Interviewer: The target is a Micrococcaceae protein of peptidase inhibitor family I36, possibly a single domain of it. Its sequence is: MRVFKAGLMTVAAAFAGIAGVATPAQAATGWDRCEVGYFCAFTGPNGTGVIAQYKVGDPDLSDGIGPTGMDDNIESIWNRTGSMWAVHRQIGGQQGWAMGAGAKLGYLGDFANRISVITRY

The starting design is a 63-residue minibinder: MSQKNFNLLMRLMREYFKGNPGVKIKFDFEEVESLDGLDLTFEHKGKTRVRSFKELIELIEAQ

Folding the sequences together gives this model.
């Protein structure tokens, strides 16, 4: 198994397993973990990896307040709120990406693994 | 970039997104002195286009 930030895996993936048994990995993947009313960040592309859900944003993902493990670690996003949100890169803090209600980003391009600020408007 | 100009940009983007919720806009102020010099990268359904701040205003006025 190659362990990537984005990776999934092996065994993964490998087993839909024994018939009639769902594994935690199957339940832990996918966009649908993001509940309506939240802005969701994911550590892998296309809604994979670890999820964090935000209602009010996080002005410093590294400070240990709010969901942990997301600073410079986000690879996909889904805005399931009714509000505009923006995410900002750590470099200079002046690079941002704004998105409206319902926006879904399976790949973040040059923002992947660079986001340190999430703001709700 | 001043806080006043940043707040104005955010208000204008919010107005734009009311009519265009599927669009995403990247911005970078690092070497920009004023909003007049600001380029914005619009992304929609996987396609991107660079527009100026003036074009954002024109798009809002056309809504």
């Amino acid at each position: 198994m190659r362990v990537f930030k984005a990776g999934l895996m092996t065994v993964a993936a490998a087993f839909a397993g024994i018939a009639g048994v769902a594994t935690p990995a199957q339940a832990a993947t996918g966009w649908d973990r993001c509940e309506v009313g939240y802005f969701c960040a994911f550590t892998g592309p296309n809604g994979t990896g670890v999820i964090a859900q935000y209602k009010v944003g996080d002005p410093d993902l590294s400070d240990g307040i709010g969901p942990t493990g997301m600073d410079d670690n986000i690879e996909s996003i889904w805005n399931r709120t009714g509000s505009m949100w923006a995410v900002h890169r750590q470099i200079g803090g002046q690079q941002g990406w704004a998105m409206g209600a319902g926006a879904k980003l399976g790949y973040l391009g040059d923002f992947a693994n660079r986001i340190s600020v999430i703001t709700r408007y | 970039m001043s806080q006043k100009n940043f707040n104005l940009l955010m208000r204008l983007m919010r107005e734009y997104f009311k009519g265009n919720p599927g669009v995403k806009i990247k911005f970078d102020f690092e070497e920009v002195e004023s909003l007049d010099g600001l380029d914005l990268t619009f992304e929609h359904k996987g396609k991107t286009r660079v527009r100026s701040f003036k074009e954002l205003i024109e798009l809002i006025e056309a809504q």

Where does it sit?

Designer: A binder strand pairs with the target strand around Gly96, Trp97 and Ala98, while the binder's first helix covers target Met84, His88 and Tyr121. All structures and outcomes here are computed, not measured, and real binding may differ.

Interviewer: The first candidate has M10D and F17W in the helix. Met10 touches target Met84 and Tyr121, and Phe17 lies against Met84, Ala98, Met99 and Gly100. How does the pair look for binding?

Designer: Very poor; predicted binding deteriorates sharply, and no reliable pose emerges. Aspartate probably brings charge into a greasy patch, and tryptophan may be too bulky, but their effects can't be separated.

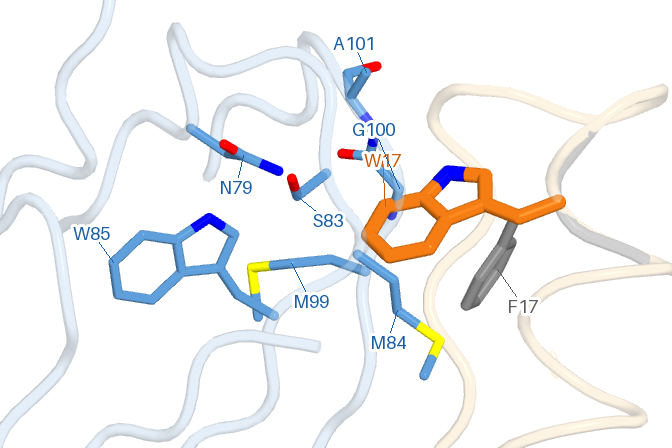
F17W overlaid on the earlier pose near target Met84, Met99 and Gly100, with the old side chain gray, the new one orange and target residues blue. Only one of the repeated predictions is pictured each time, with dashes for its possible hydrogen bonds; the text follows the consensus of the predictions, so the two can differ.

Interviewer: Binder Pro21, in a loop, grazes target Gly100 and Ala101, and Ile25 pairs its backbone with target Ala98. Would P21L with I25Q be a step backward?

Designer: Yes, modelled binding worsens greatly, and the binder's placement becomes uncertain. Proline restrains loops and isoleucine favors strands, so either change might loosen this segment.

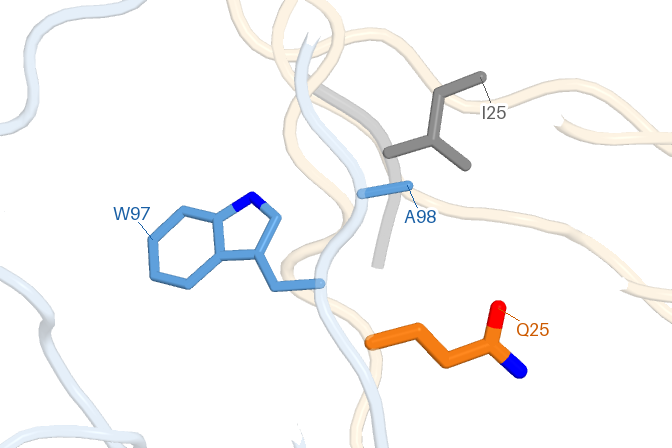
I25Q overlaid on the earlier pose beside target Trp97 and Ala98.

Interviewer: On the binder strand, Lys26 rests on target Trp97 and Phe111 and forms a salt bridge with Asp110. Could K26I weaken the interaction?

Designer: Yes, it is predicted to weaken severely, leaving no convincing pose. Lysine offers a flexible hydrocarbon stem to the rings and a positive tip to the aspartate. Isoleucine presumably falls short in reach and charge.

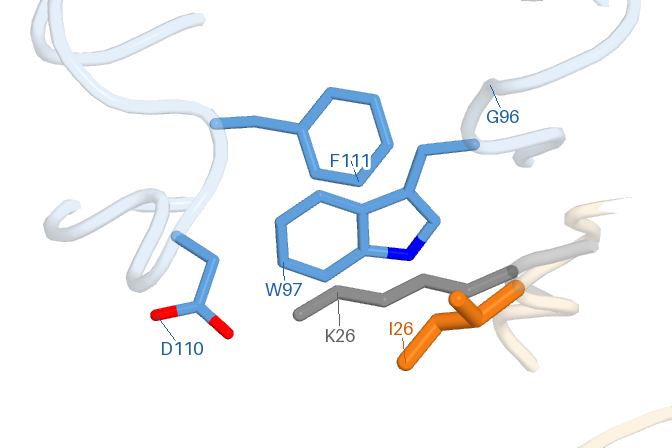
K26I beside target Trp97, Asp110 and Phe111.

Interviewer: The helix's Arg14 contacts target Met84 and Tyr121 and hydrogen-bonds to the Tyr121 backbone. Is R14T likely to reinforce the interaction?

Designer: No, it is expected to undermine it. Threonine only brushes those residues, probably being too short, and the hydrogen bond goes. Binder Phe27 also loses contact with target Trp97.

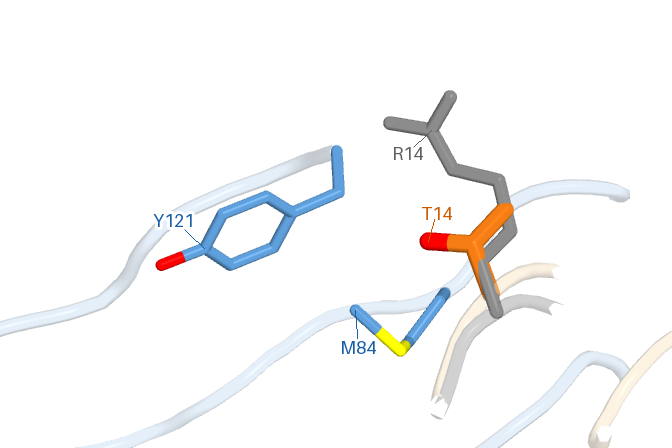
R14T with target Met84 and Tyr121.

Interviewer: How does P21N look, replacing the proline that skims target Gly100 and Ala101?

Designer: Poor; computed binding falls steeply, with no dependable pose. Such light contacts don't explain that. Proline's rigidity may help set the path from helix to strand.

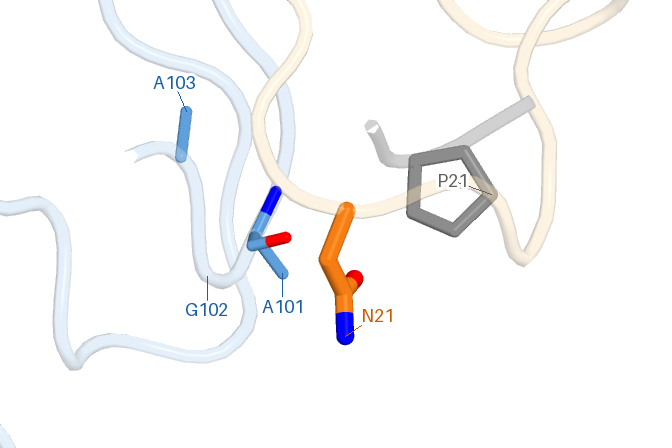
P21N overlaid on the earlier pose near target Ala101, Gly102 and Ala103.

Interviewer: Binder Phe27 touches target His88, Gly96 and Trp97 and pairs backbones with Gly96. Its neighbor Asp28 hydrogen-bonds to target Gln95. Would F27Y with D28A set the binder back?

Designer: Yes, a long way in the prediction, which no longer settles on a complex. The added hydroxyl may be hard to bury, or the bond to Gln95 may be missed.

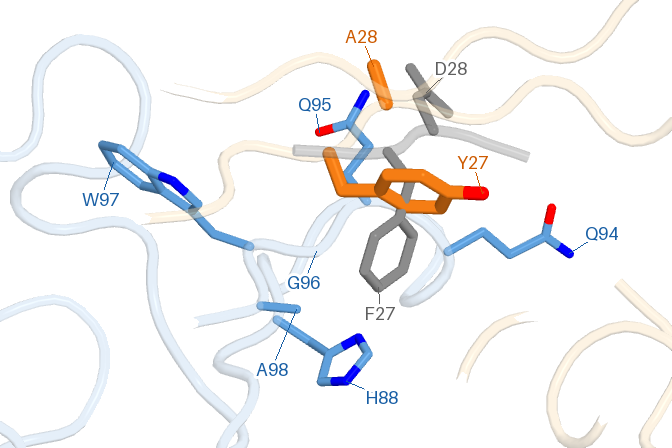
F27Y and D28A overlaid on the earlier pose near target His88, Gln95, Gly96 and Trp97.

Interviewer: R14T with F27T replaces the arginine on target Met84 and Tyr121, and the ring by His88 and Trp97. Could that weaken binding?

Designer: Yes, the expected loss is large, and the pose is unresolved. R14T alone costs less, which suggests that removing the ring adds to the damage.

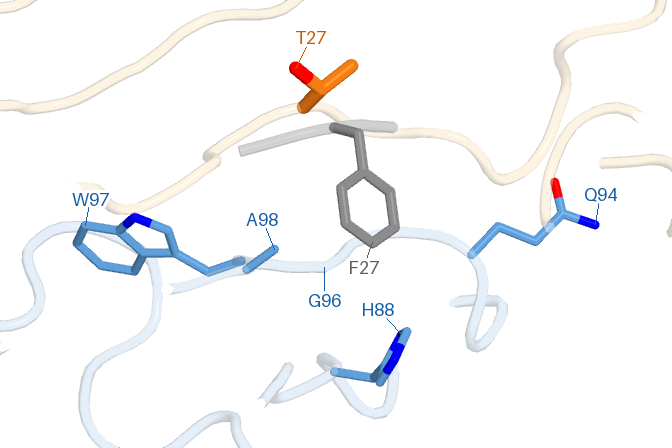
F27T overlaid on the earlier pose near target His88, Gly96 and Trp97.

Interviewer: Binder Met13 leans on target Met84, while Phe29, in the loop after the strand, touches target Gln94 and shares a backbone hydrogen bond with it. Are M13I and F29A likely to reinforce the interaction?

Designer: Yes, it is predicted to strengthen, and this candidate replaces the start as the incumbent. Ile13 still meets Met84, and Ala29 keeps just the backbone bond. Binder Glu30 gains contact with target Gly93 and a hydrogen bond to the Gln94 backbone, though binder Lys24 leaves target Ala103. The loop may settle better without the ring, but this pair alone can't assign credit.

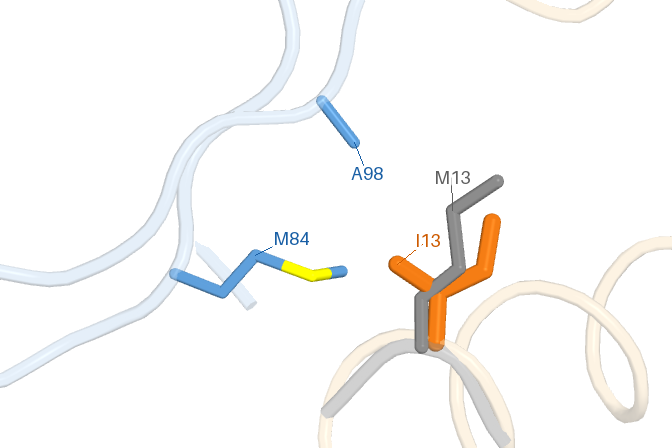
M13I with target Met84 and Ala98.

Interviewer: In this incumbent, the helix's Phe6 touches target Gln94, and Ile25 still pairs with target Ala98. How do F6S and I25Y look?

Designer: Very poor; modelled binding drops far, and the binder has no clear placement. Serine may give up useful packing, or tyrosine may crowd the paired strands.

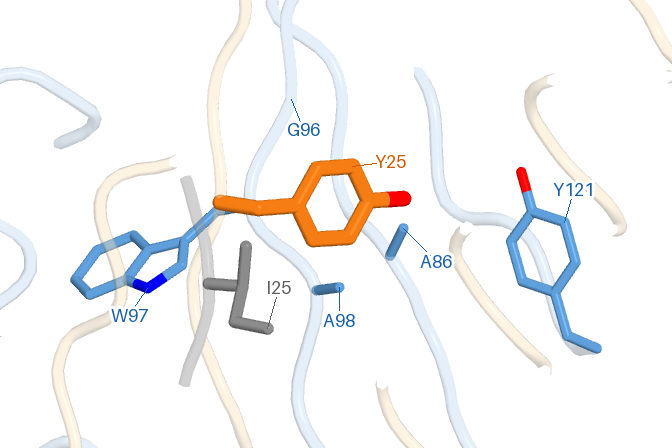
I25Y overlaid on the earlier pose near target Ala86, Trp97, Ala98 and Tyr121.

Interviewer: Binder Glu30 now contacts target Gly93 and Gln94, bonding to the latter's backbone. Would E30Q be a step backward?

Designer: No, the prediction is more like standing still, so the incumbent stays. Glutamine loses the packing but keeps a hydrogen bond to that backbone, suggesting the charge is dispensable.

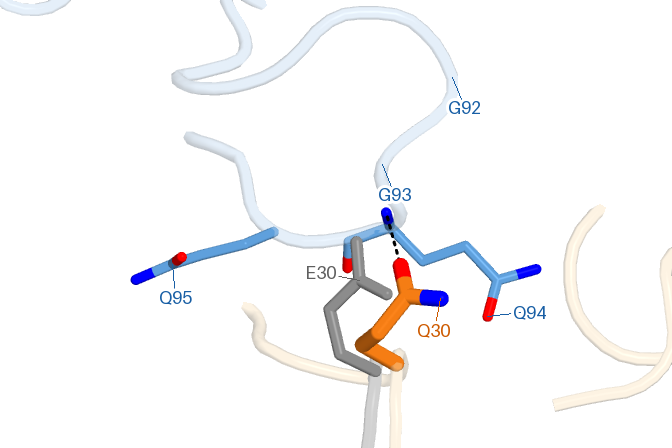
E30Q beside target Gly93, Gln94 and Gln95.

Interviewer: Could E30D, shortening that same side chain at target Gly93 and Gln94, weaken the interaction?

Designer: Unlikely; it is expected to strengthen it, and Asp30 joins the incumbent. It keeps the glutamate's contacts, while binder Phe27 loses one with target Ala98, so contacts don't explain the gain. A shorter side chain may sacrifice less freedom in making the same bond.

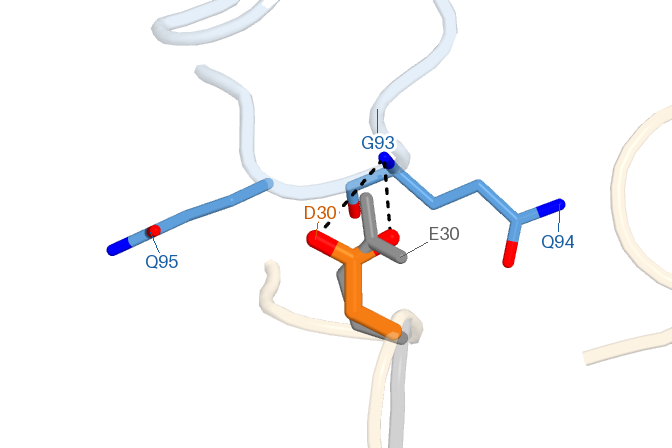
E30D beside target Gly93, Gln94 and Gln95.

Interviewer: Lys4, in the binder helix, has no lasting contact with the target. Is K4E likely to reinforce binding?

Designer: No, predicted binding is left as is, and the change isn't kept. Glutamate finds no steady partner either, probably why reversing the charge matters so little.

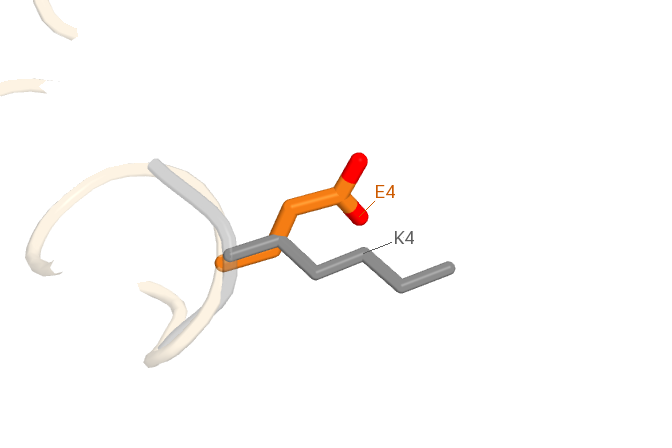
K4E, with no target residue close enough to be drawn.

Interviewer: Binder Phe27 now lies against target His88 and the stretch from Gln94 to Trp97. How does F27A look?

Designer: Poor; computed binding deteriorates drastically, with no trustworthy pose. Alanine could still offer the backbone bond to Gly96, so the ring's broad packing appears to be what counts.

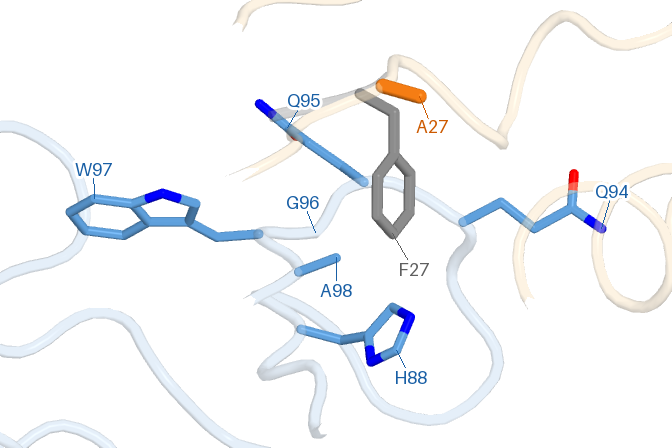
F27A overlaid on the earlier pose near target His88 and Gln94 through Ala98.

Interviewer: F6A with K26N alters the ring on target Gln94 and the lysine spanning target Trp97, Phe111 and Asp110. Is that a step backward?

Designer: Yes, a big one for predicted binding, and the docking becomes uncertain. Asparagine, like isoleucine earlier, lacks lysine's length and charge. That could be enough, though F6A may contribute.

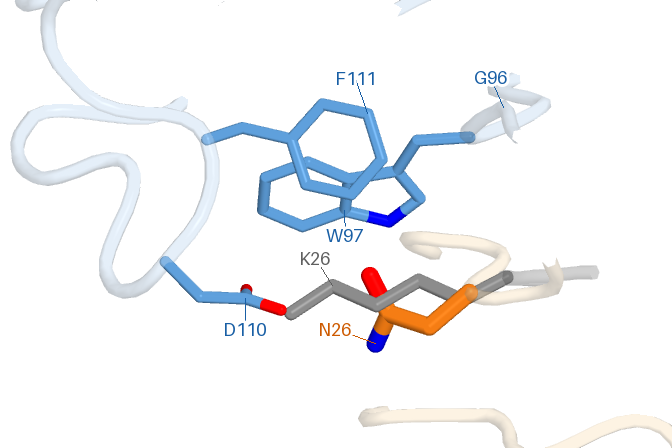
K26N overlaid on the earlier pose near target Trp97, Asp110 and Phe111.

Interviewer: Lys24, early in the binder strand, touches target Trp97, Met99 and Leu105. Could K24A weaken the interaction?

Designer: Unlikely; modelled binding strengthens, making this the incumbent. Ala24 keeps Trp97 and Leu105, and backbone hydrogen bonds appear from binder Gly22 to target Ala101 and from binder Val23 to target Gly100. Binder Ile13 also reaches target Ala98, although Arg14 loses its bond to target Tyr121 and Asp30 its contact with target Gly93. Removing a long, charged side chain from this hydrophobic surface probably lets the backbones pair further.

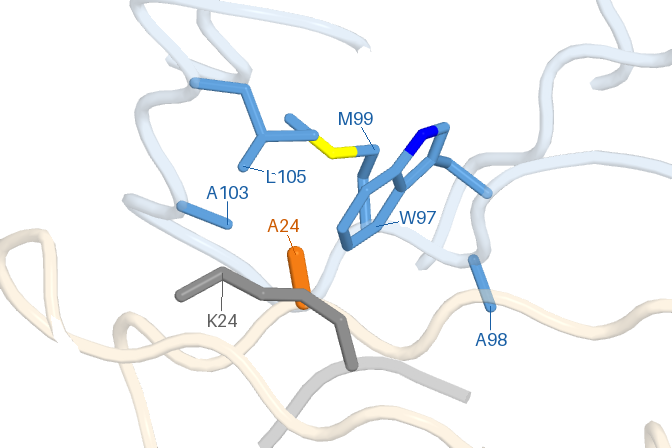
K24A with target Trp97, Met99 and Leu105.

Interviewer: Binder Ile25 and Ala29 make backbone bonds to target Ala98 and Gln94, respectively. Are I25V and A29E likely to reinforce the interaction?

Designer: No, they are predicted to undermine it badly. Val25 keeps its bond, but Glu29 loses its own and merely grazes target Gln95. Binder Asp30 also shifts from Gln94 to Gln95. That points toward a displaced loop, though valine can't be cleared.

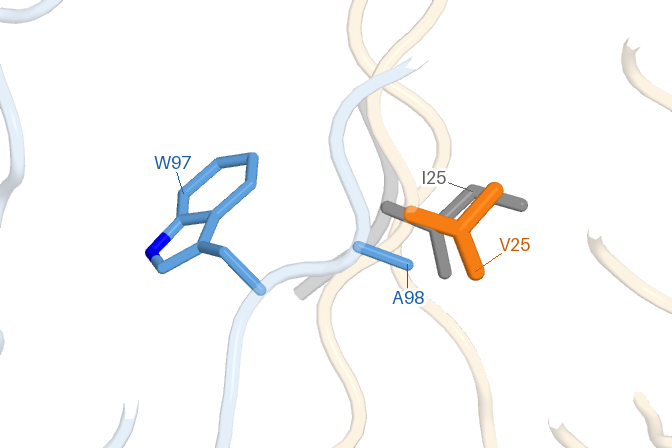
I25V beside target Trp97 and Ala98.

Interviewer: In that binder loop, Ala29 and Asp30 both bond to the target's Gln94 backbone, and Asp30 rests against Gln94 and Gln95. How do A29Q and D30S look?

Designer: Poor; expected binding declines. Gln29 keeps the backbone bond and touches Gln94, but Ser30 retains only the Gln95 contact, and binder Asp28 loses its hydrogen bond to Gln95. Serine may be too short, or glutamine may shift the loop.

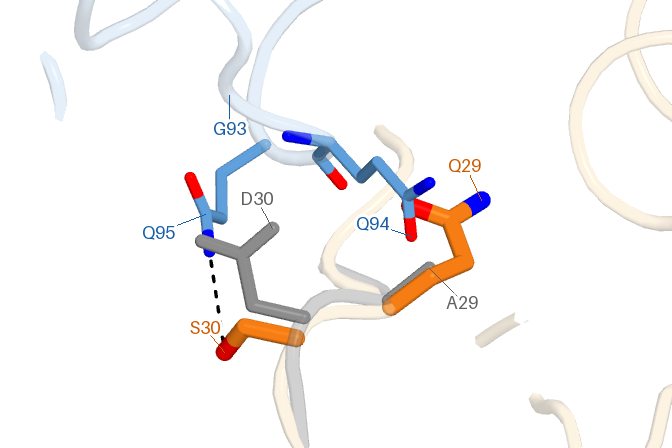
A29Q and D30S with target Gly93, Gln94 and Gln95.

Interviewer: Binder Ile13 sits on target Met84 and Ala98. Would restoring methionine with I13M be a step backward?

Designer: No, predicted binding stands about still, and Ile13 stays. Methionine keeps Met84 but not Ala98. Either hydrophobic residue seems to serve, hinting that F29A drove the earlier joint gain, although the surrounding sequence now differs.

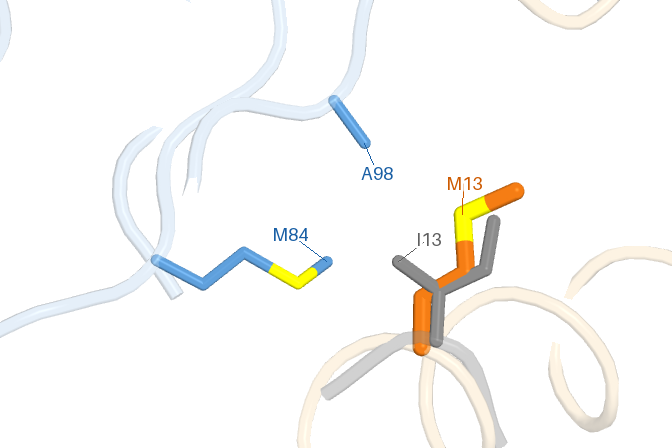
I13M with target Met84 and Ala98.

Interviewer: Binder Phe6 now contacts target His88 and Gln94. Could F6V weaken the interaction?

Designer: Unlikely; it is expected to stay similar, and the incumbent holds. Valine only skims target Gly92 through Gln94. Binder Phe27 loses target Ala86 and His88, and Asp30 its bond to Gln94, but binder Gln3 gains a hydrogen bond to the Gly92 backbone, which may compensate.

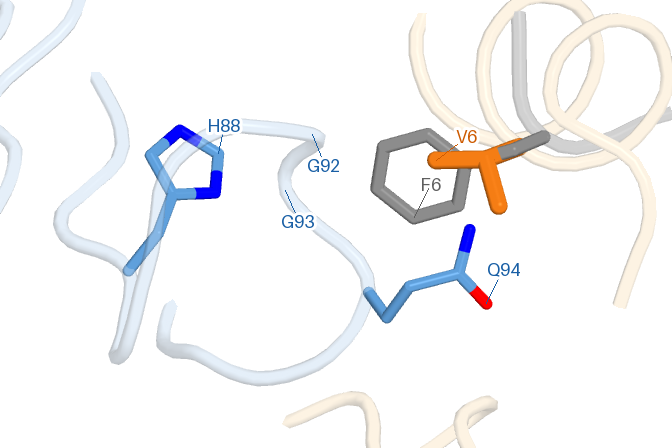
F6V near target His88, Gly92, Gly93 and Gln94.

Interviewer: Which design comes out best overall?

Designer: The one carrying M13I, K24A, F29A and D30 in place of Glu30, the E30D change. It has a confidently modelled interface and is predicted to bind far better than the start. Its sequence is: MSQKNFNLLMRLIREYFKGNPGVAIKFDADEVESLDGLDLTFEHKGKTRVRSFKELIELIEAQ

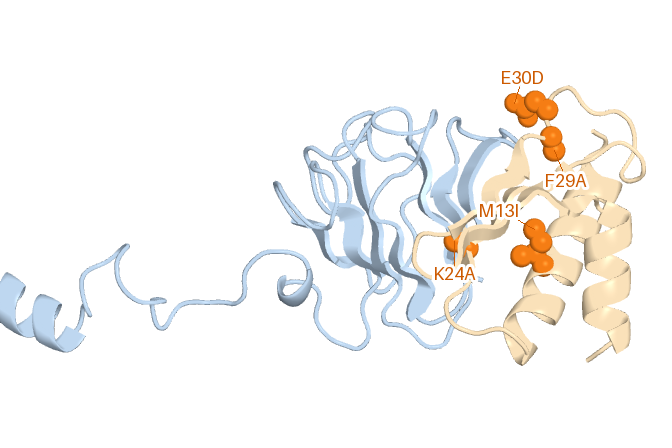
The whole final complex, with the target pale blue, the binder pale orange and side chains that differ from the start as orange spheres.

Interviewer: What does this target want from a binder?

Designer: The predictions favor extended backbone pairing along target Gln94 to Ala101, supported by particular side chains. They favor phenylalanine at binder position 27, spread over target His88 and the paired strand, and lysine at 26, crossing target Trp97 and Phe111 to reach Asp110. Smaller residues do well on either side: alanine at 24, probably alanine at 29, and aspartate at 30 to bond with the Gln94 backbone. Proline at 21 seems to shape the approach.

On the helix, they favor arginine over threonine at 14, and the best design covers target Met84 with hydrophobic residues at 10, 13 and 17. Position 4 tolerates a charge reversal, 6 accepts valine, and 13 takes methionine or isoleucine.

They argue against removing the ring at 27, the lysine at 26 or the proline at 21. Changes at 10, 17 and 25, and glutamate at 29, also warrant caution, though those appear only in pairs, so their individual costs remain uncertain.